Side-chain edits to a minibinder against a Reyranella carboxypeptidase-like regulatory domain-containing protein

Target sequence: MIWTLLASMVLPFLPIGGASAANEPVTGVDVLIRSKTDGRVIVETITDRRGAFVVREMRPGLYSIEAGAKLPLALLKRSEGWGIALVPVSAKLANPQRHRARPTSRGMQVDIVVPEGETTSYTVIVTD

Starting binder sequence: SDAERAFRKLMALPDPAVRERFAARIRAFFGEPGPSTPDQQLERLKEMPPRELRRFEEDLDLAA

This is the structural model for those sequences.
Amino acid sequence: MIWTLLASMVLPFLPIGGASAANEPVTGVDVLIRSKTDGRVIVETITDRRGAFVVREMRPGLYSIEAGAKLPLALLKRSEGWGIALVPVSAKLANPQRHRARPTSRGMQVDIVVPEGETTSYTVIVTD
Amino acid sequence: SDAERAFRKLMALPDPAVRERFAARIRAFFGEPGPSTPDQQLERLKEMPPRELRRFEEDLDLAA
């Protein structure tokens, strides 16, 4: 996948935040987040128009994210992966994370780490 | 129309679970929770921006 920045004549500045963080939002896709520490599902939801949903009060630890598990594999394989961004609700509590989930038989999958520190809420954004 | 063509492809998908994923995608795009009828799905596809409708139809082709 080629990351393309939109350039315009009004732009001595790149539209860095939006363009660098996402391509196309992946709307209306099932997402499941499971704690790898205890096996518990902490989120089971569907992305909104922005490809987004909120996860509240994620504890530090290791998690798996599976997106699009209910979609046909042929549709997932058209992409070499989906972008998954975790944007903290409060920038004082955590740094943003960016990951690439790769196609598997259970959807686009990636493991992530929520670092030690305060329990943090994130807006999660899925893009293709 | 492009929306009517996309709708026919949606209704022609053989797996009801896959059809429901695409129906949920329409609802998510418009921020409308809850079940939708086929007539509502078509109406929303007619309101979908052209770029999103093209992507929706491309995905239907891959799911077929």

The target is a carboxypeptidase-like regulatory domain-containing protein from Reyranella, possibly a single domain of it, and the binder is a 64-residue helical miniprotein. Every structure and outcome described here is computed, and none rests on a binding measurement.

The site combines charged side chains with exposed nonpolar surface, and the starting binder meets it with helices 2 and 4. On helix 2, Val18 rests on target Pro72, and Phe29 lies against target Thr27 and Arg49. Binder Arg21 forms a salt bridge with target Asp30 while lying against the like-charged target Lys70. On helix 4, Arg51 pairs with target Glu24, and Arg55 reaches target Asp128 and the backbone of Pro25. Binder Glu58, Asp59 and Leu62 gather around the target helix that carries Leu75 and Arg78.

Each candidate is made from, and compared with, the best design so far, called the template. The starting binder is the first template.

(1) Tryptophan in place of Phe29, on binder helix 2, leaves predicted binding essentially unchanged. The indole lies against target Thr27 and Arg49 as the phenyl ring does, which suggests that this spot accepts a larger aromatic group without rewarding it. Elsewhere, the salt bridges from binder Arg51 to target Glu24 and from binder Arg55 to target Asp128 are lost. The template keeps Phe29.

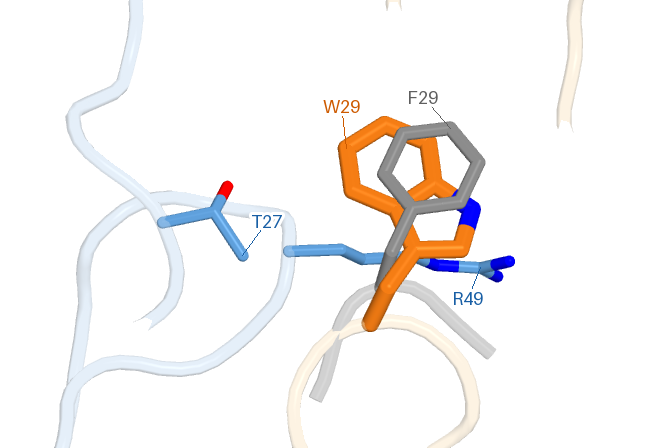
Tryptophan in place of binder Phe29 beside target Thr27 and Arg49, with the old side chain in gray, the new one in orange and target residues in blue. These views use one predicted model apiece and draw its polar contacts as dashes; only those that persist from model to model count as bonds in the text.

(2) Valine in place of Arg55 and phenylalanine in place of Leu62, both on helix 4, give a candidate that ranks far lower. In the template, Arg55 makes a hydrogen bond to the backbone of target Pro25 and a salt bridge to target Asp128, and Leu62 sits against target Leu75 and Arg78. The candidate has no reliable placement on the target. Valine cannot make either polar contact, and phenylalanine may fit the leucine's space poorly, but the two effects cannot be separated. Neither edit is kept.

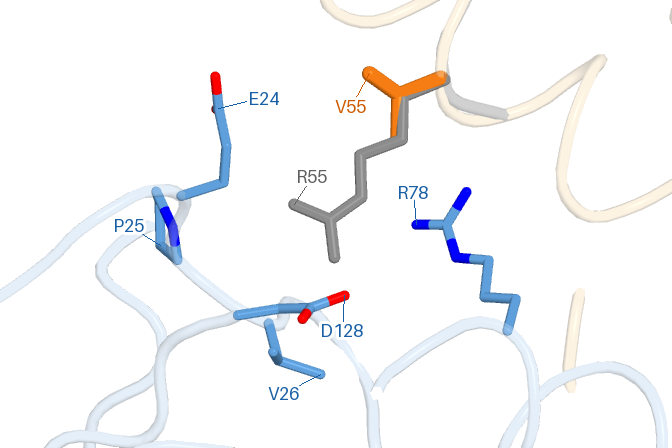
Valine in place of binder Arg55, overlaid on the template's pose, with target Glu24, Pro25, Val26, Arg78 and Asp128.

(3) With alanine in place of Phe29, predicted binding is greatly reduced. The calculation no longer settles on a bound arrangement, and a methyl group is unlikely to cover target Thr27 and Arg49 as the ring does. Since tryptophan is tolerated here, the position appears to need a broad side chain, such as an aromatic face that can lie along an arginine. Phe29 stays.

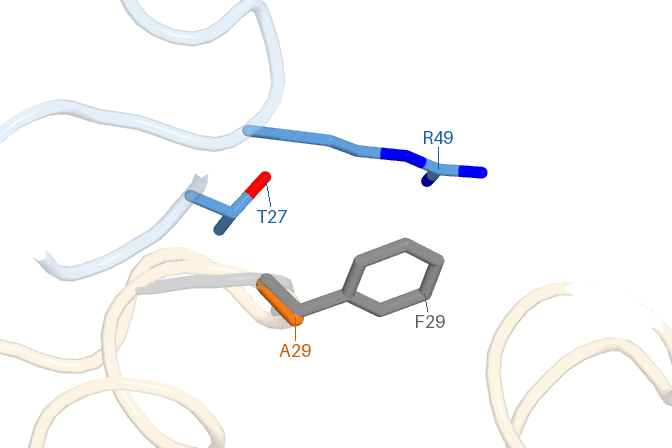
Alanine in place of binder Phe29, superimposed on the template's pose, with target Thr27 and Arg49.

(4) Aspartate in place of Glu58, combined with phenylalanine in place of Leu62, is strongly disfavored by the calculation. Both template residues meet target Arg78, Glu58 through a salt bridge and Leu62 through packing that extends to target Leu75. The candidate's position on the target is uncertain. Aspartate keeps the charge but has a shorter reach. Phe62 is shared with candidate 2, which makes it a plausible cause, although it is never tested alone. Both edits are dropped.

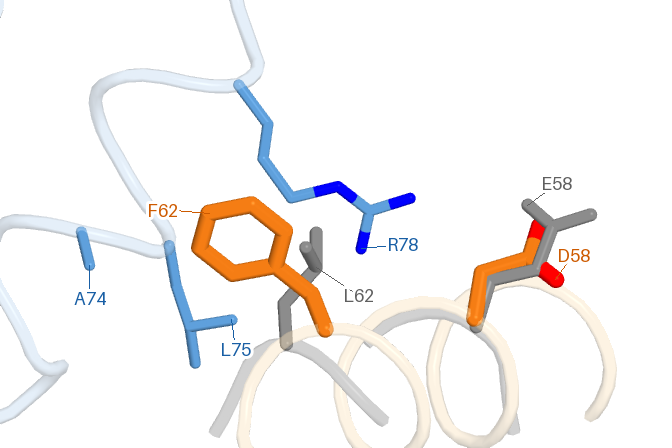
Phenylalanine in place of binder Leu62 and aspartate in place of binder Glu58, with target Ala74, Leu75 and Arg78.

(5) Glutamate in place of Ala28, on helix 2, is predicted to impair binding severely. The alanine only grazes target Thr27, Gly28, Thr47, Asp48 and Arg49, and with glutamate no dependable complex emerges. Light contact with so many neighbors may mean that the helix passes close to the target here, leaving little room for a longer side chain. Repulsion from target Asp48 could add to the cost. Ala28 is retained.

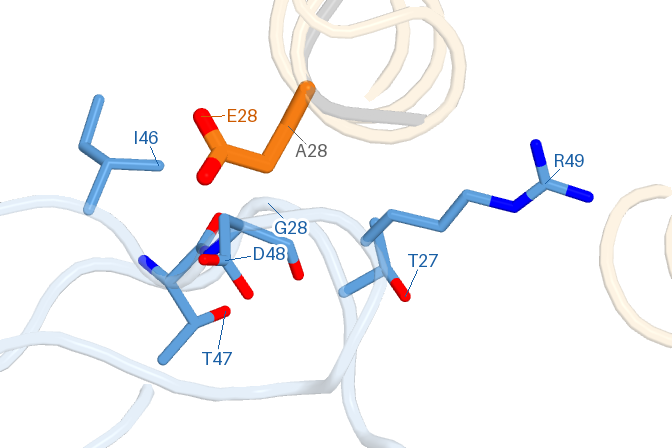
Glutamate in place of binder Ala28, overlaid on the template's pose, with target Thr27, Gly28 and Ile46 through Arg49.

(6) The candidate with serine in place of Phe22, also on helix 2, ranks far lower. Phe22 makes only glancing contact with target Leu75, yet the serine variant cannot be placed with confidence. So slight a contact does not explain so large an effect. The ring may help hold the binder's own helices together, a job that a small polar side chain would do poorly. The edit is discarded.

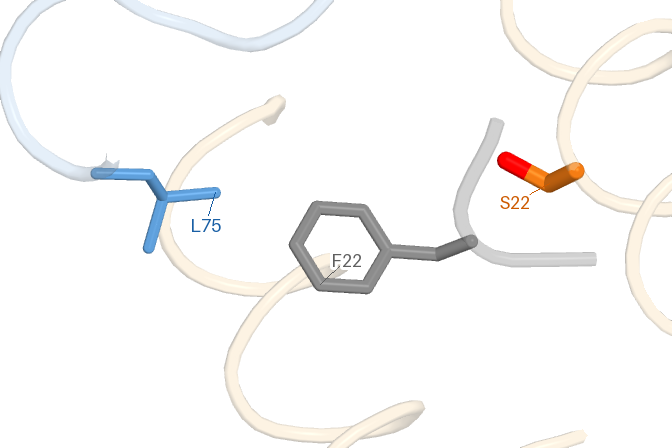
Serine in place of binder Phe22, with target Leu75.

(7) Tyrosine in place of Ala24, on helix 2, sharply reduces predicted binding. The alanine has no persistent contact with the target, and the tyrosine variant yields no trustworthy bound model from which to read new ones. A long, rigid aromatic side chain may be too much for the space between the helix and the target. The starting binder remains the template.

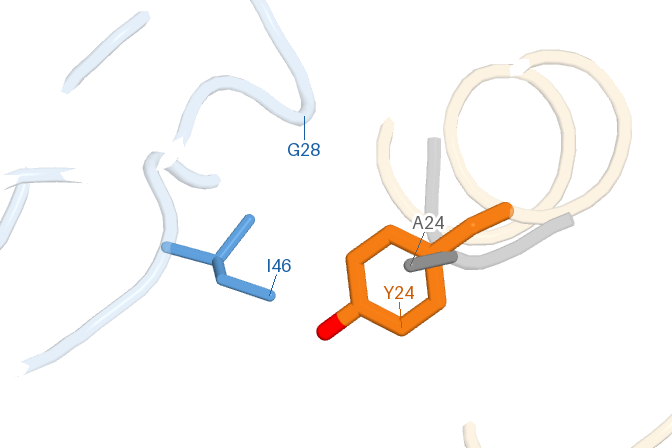
Tyrosine in place of binder Ala24, with target Gly28 and Ile46.

(8) Isoleucine in place of Ala24 improves predicted binding. Where alanine makes no lasting contact, isoleucine reaches Ile46 on a target strand. Binder Phe22 also settles against target Leu75, and binder Arg55 gains packing and a salt bridge with target Glu24. A compact, branched hydrophobic group seems to fill a gap that alanine leaves open and tyrosine overfills. This candidate becomes the template.

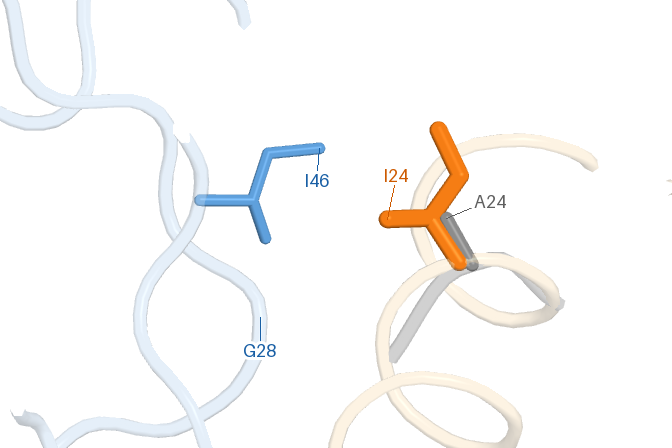
Isoleucine in place of binder Ala24, with the earlier binder overlaid on the new pose and target Gly28 and Ile46 drawn.

(9) Lysine in place of Ala28 is heavily disfavored by the calculation. In the template, the alanine brushes target Thr27, Gly28 and the stretch from Ile46 to Arg49, whereas the lysine variant has no well-defined position. A positive side chain fares as badly as the negative one in candidate 5, so the sign of the charge is unlikely to be the main problem. Crowding, or the cost of burying any charge, fits both results. The template keeps Ala28.

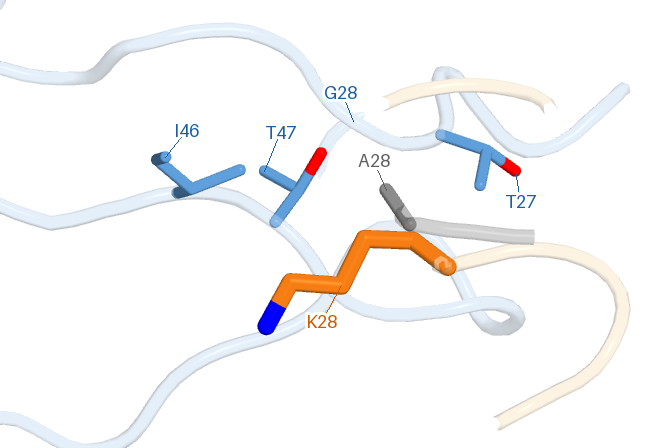
Lysine in place of binder Ala28, with target Thr27, Gly28, Ile46 and Thr47.

(10) With serine in place of Arg51 and isoleucine in place of Arg55, both on helix 4, the candidate ranks far lower. Each template arginine forms a salt bridge with target Glu24, and Arg55 also hydrogen-bonds to the backbone of target Pro25. No convincing complex is predicted after the edits. Leaving Glu24 without these positive partners is a likely cause, though the share of each edit is unknown. Neither is carried forward.

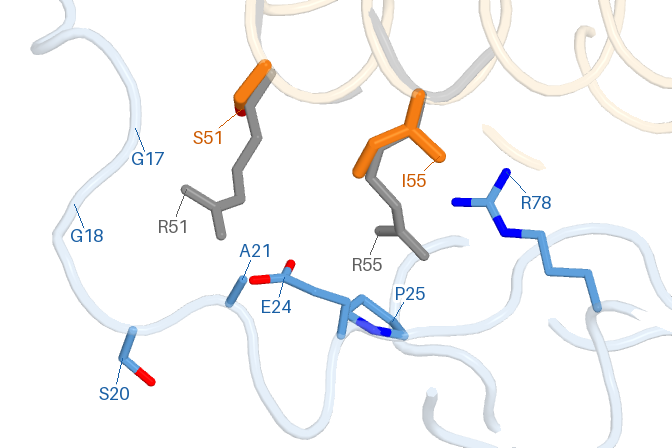
Isoleucine in place of binder Arg55 and serine in place of binder Arg51, overlaid on the template's pose, with target residues including Glu24, Pro25 and Arg78.

(11) Aspartate in place of Ala28 greatly reduces predicted binding. The alanine's light contacts around target Gly28 and Thr47 again give way to an uncertain placement. Even this shorter charged residue is not accepted, which supports the idea of a tight approach. All the replacements tried here are both larger than alanine and charged, so size and charge remain entangled. The edit is not kept.

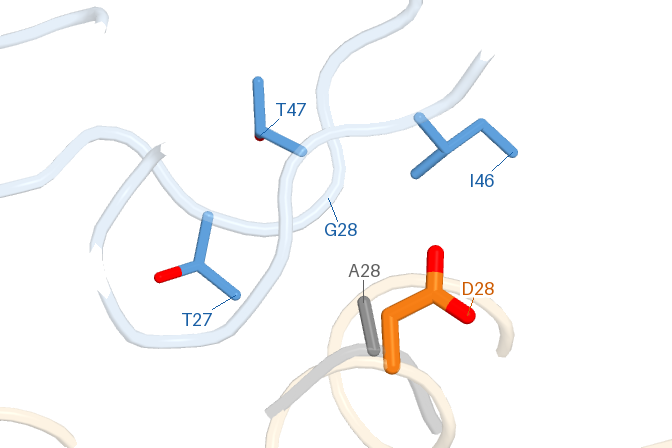
Aspartate in place of binder Ala28, superimposed on the template's pose, with target Thr27, Gly28, Ile46 and Thr47.

(12) Tyrosine in place of Asp59, on helix 4, is predicted to impair binding by a wide margin. The aspartate lies against target Leu75 and Arg78 and forms a salt bridge with the latter. Tyrosine keeps the Leu75 contact and hydrogen-bonds to target Asp128, but gives up Arg78. Helix 2 contacts shift as well: binder Arg21, Ile24 and Arg25 gain packing with target Leu71, Gly28 and Thr27, respectively, while binder Phe22 loses target Leu75 and binder Phe29 loses target Thr27. The new contacts apparently do not repay the losses, of which the charge pair is probably the most important. Asp59 stays.

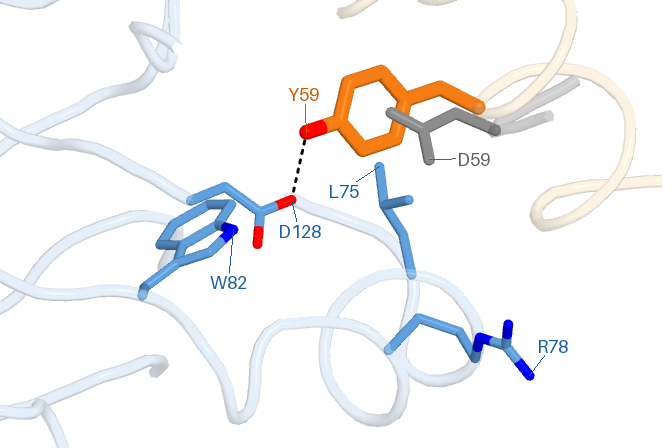
Tyrosine in place of binder Asp59, with target Leu75, Arg78, Trp82 and Asp128.

(13) Glutamate in place of Arg54, on helix 4, ranks about level with the template. Neither side chain keeps up a contact with the target, which probably explains why a full charge reversal matters so little. The neighboring binder Arg55 loses its hydrogen bond to the backbone of target Pro25 without evident cost. The template retains Arg54.

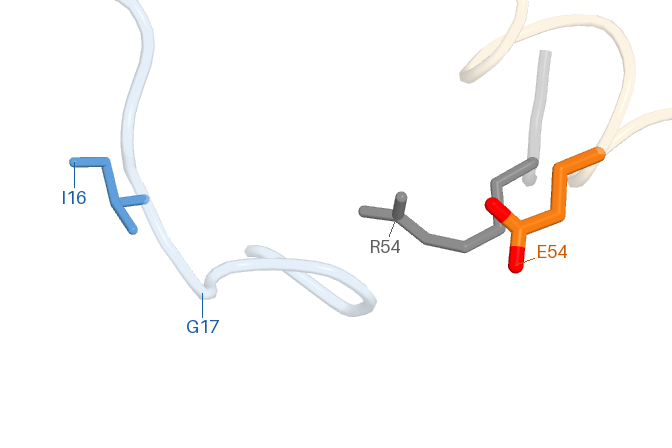
Glutamate in place of binder Arg54, with target Ile16 and Gly17.

(14) Lysine in place of Arg55, together with threonine in place of Ala63, is favored by the calculation. Lysine preserves the salt bridge to target Glu24. It gives up the arginine's packing against that residue and its hydrogen bond to target Pro25, but also avoids the close approach to the like-charged target Arg78. Near the end of helix 4, threonine rests against target Pro72 and Leu75, where alanine has no stable contact. Reduced repulsion and added packing could each contribute, and this candidate does not distinguish them. Both edits enter the template.

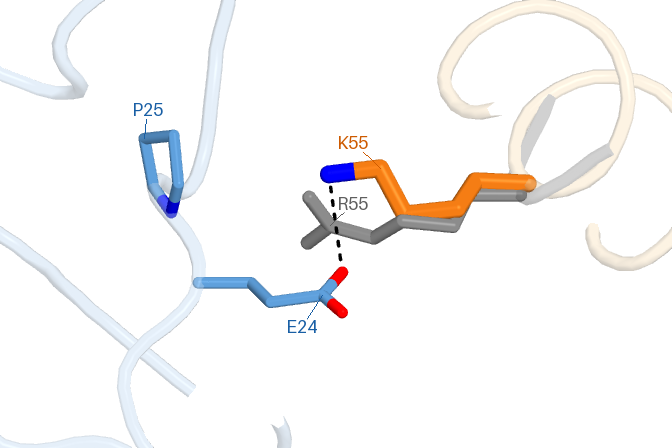
Lysine in place of binder Arg55, with target Glu24 and Pro25.

(15) Tryptophan in place of Phe29, now on a template carrying Ile24, Lys55 and Thr63, makes no appreciable difference to predicted binding. Either ring covers target Thr27 and Arg49, and no contacts change elsewhere. As in candidate 1, the extra aromatic surface seems to find nothing further to engage. Phenylalanine is kept.

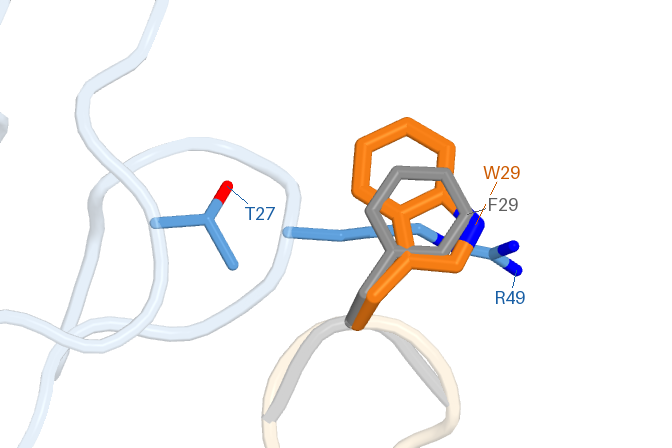
Tryptophan in place of binder Phe29, with target Thr27 and Arg49.

(16) The candidate with glutamate in place of Asp2, on helix 1, ranks higher. Neither residue has a sustained contact with the target. Elsewhere, binder Leu62 gains packing against target Ala74, and binder Arg21 loses its salt bridge to target Asp30. These changes do not clearly explain the result. Glutamate generally suits a helix better than aspartate does, so an indirect effect through the binder's fold is possible. Glu2 is carried forward.

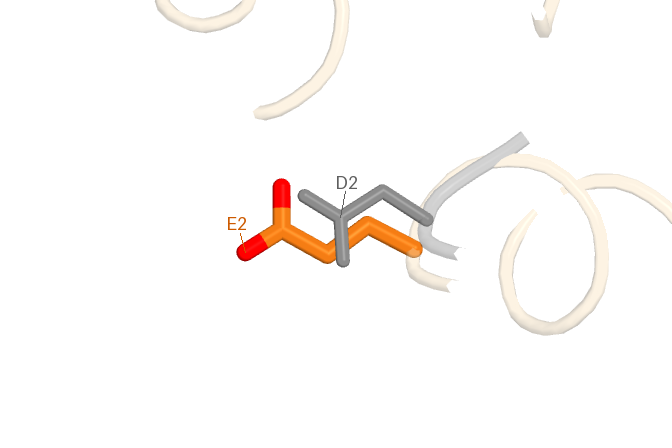
Glutamate in place of binder Asp2, with no target residue near enough to be drawn.

(17) With methionine in place of Ile24, predicted binding is much reduced. Isoleucine fits against both Gly28 and Ile46 of the target, whereas methionine retains only Ile46. Taken with alanine and tyrosine, this suggests that the position selects for shape as well as hydrophobicity. Isoleucine holds its bulk close to the backbone, while the unbranched, flexible methionine may fill the same space less well. Ile24 stays in the template.

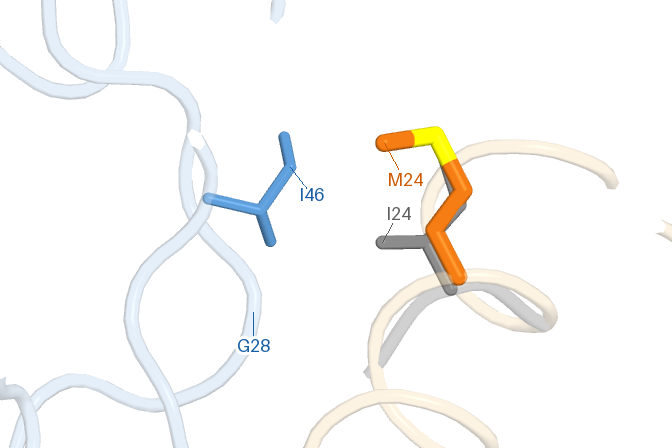
Methionine in place of binder Ile24, with target Gly28 and Ile46.

(18) Alanine in place of Thr63, which restores the starting residue, is disfavored by the calculation. Threonine rests on target Pro72, while alanine only skims target Ala74. Binder Ile24 also loses target Gly28, and binder Leu62 loses target Ala74. Contacts regained between binder Arg21 and target Asp30, and between binder Phe29 and target Thr27, do not appear to compensate. Because Lys55 is still present, this candidate isolates a predicted benefit from Thr63, plausibly through its packing, and leaves the separate effect of Lys55 unknown. Thr63 is retained.

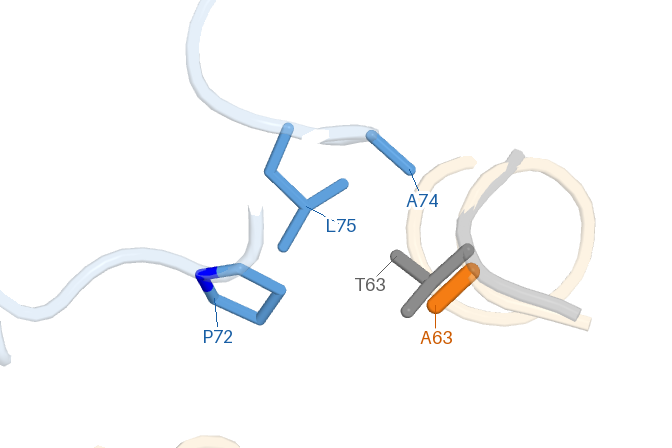
Alanine in place of binder Thr63, with target Pro72, Ala74 and Leu75.

The best design overall is candidate 16, which has glutamate in place of Asp2, isoleucine in place of Ala24, lysine in place of Arg55 and threonine in place of Ala63. It ranks far higher than the starting binder, and its interface is predicted with confidence.

Final binder sequence: SEAERAFRKLMALPDPAVRERFAIRIRAFFGEPGPSTPDQQLERLKEMPPRELRKFEEDLDLTA

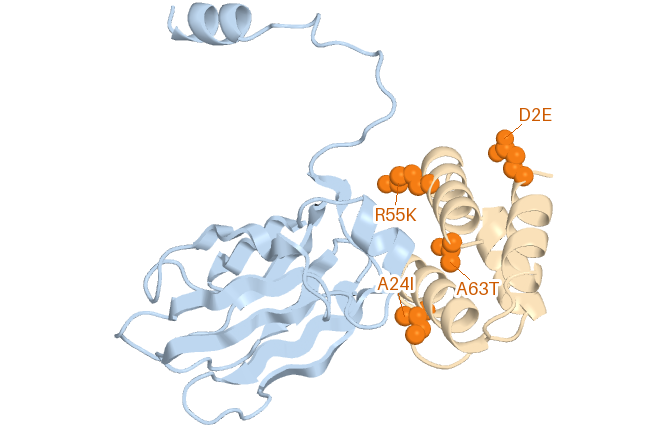
The whole final complex, with the target in pale blue, the binder in pale orange and the side chains that differ from the start as orange spheres.

Against this target, the predictions favor a binder whose helix 2 fits the surface closely. Position 24 does best with a compact, branched hydrophobic residue, isoleucine, against target Gly28 and Ile46. Position 29 calls for a large ring against target Arg49, with phenylalanine and tryptophan about equal. Alanine is preferred at position 28 and phenylalanine at position 22, although their direct contacts are modest. Binder Val18 and Arg21 cover target Pro72, with Arg21 also against target Lys70, but neither is tested by an edit.

On helix 4, the predictions favor complementary charges next to modestly sized packing groups. Positive side chains at binder positions 51 and 55 pair with target Glu24, and aspartate at position 59 pairs with target Arg78. Binder Leu62 lies across target Ala74, Leu75 and Arg78, and Thr63 extends the interface at target Pro72. Away from the site, glutamate is favored at binder position 2, for reasons the contacts leave open.

The calculation argues against larger, charged residues at binder position 28, tyrosine or methionine at 24, small replacements for the rings at 22 and 29, and tyrosine at 59. On the evidence of paired edits only, it also disfavors phenylalanine at 62 and the removal of the positive charges that face target Glu24.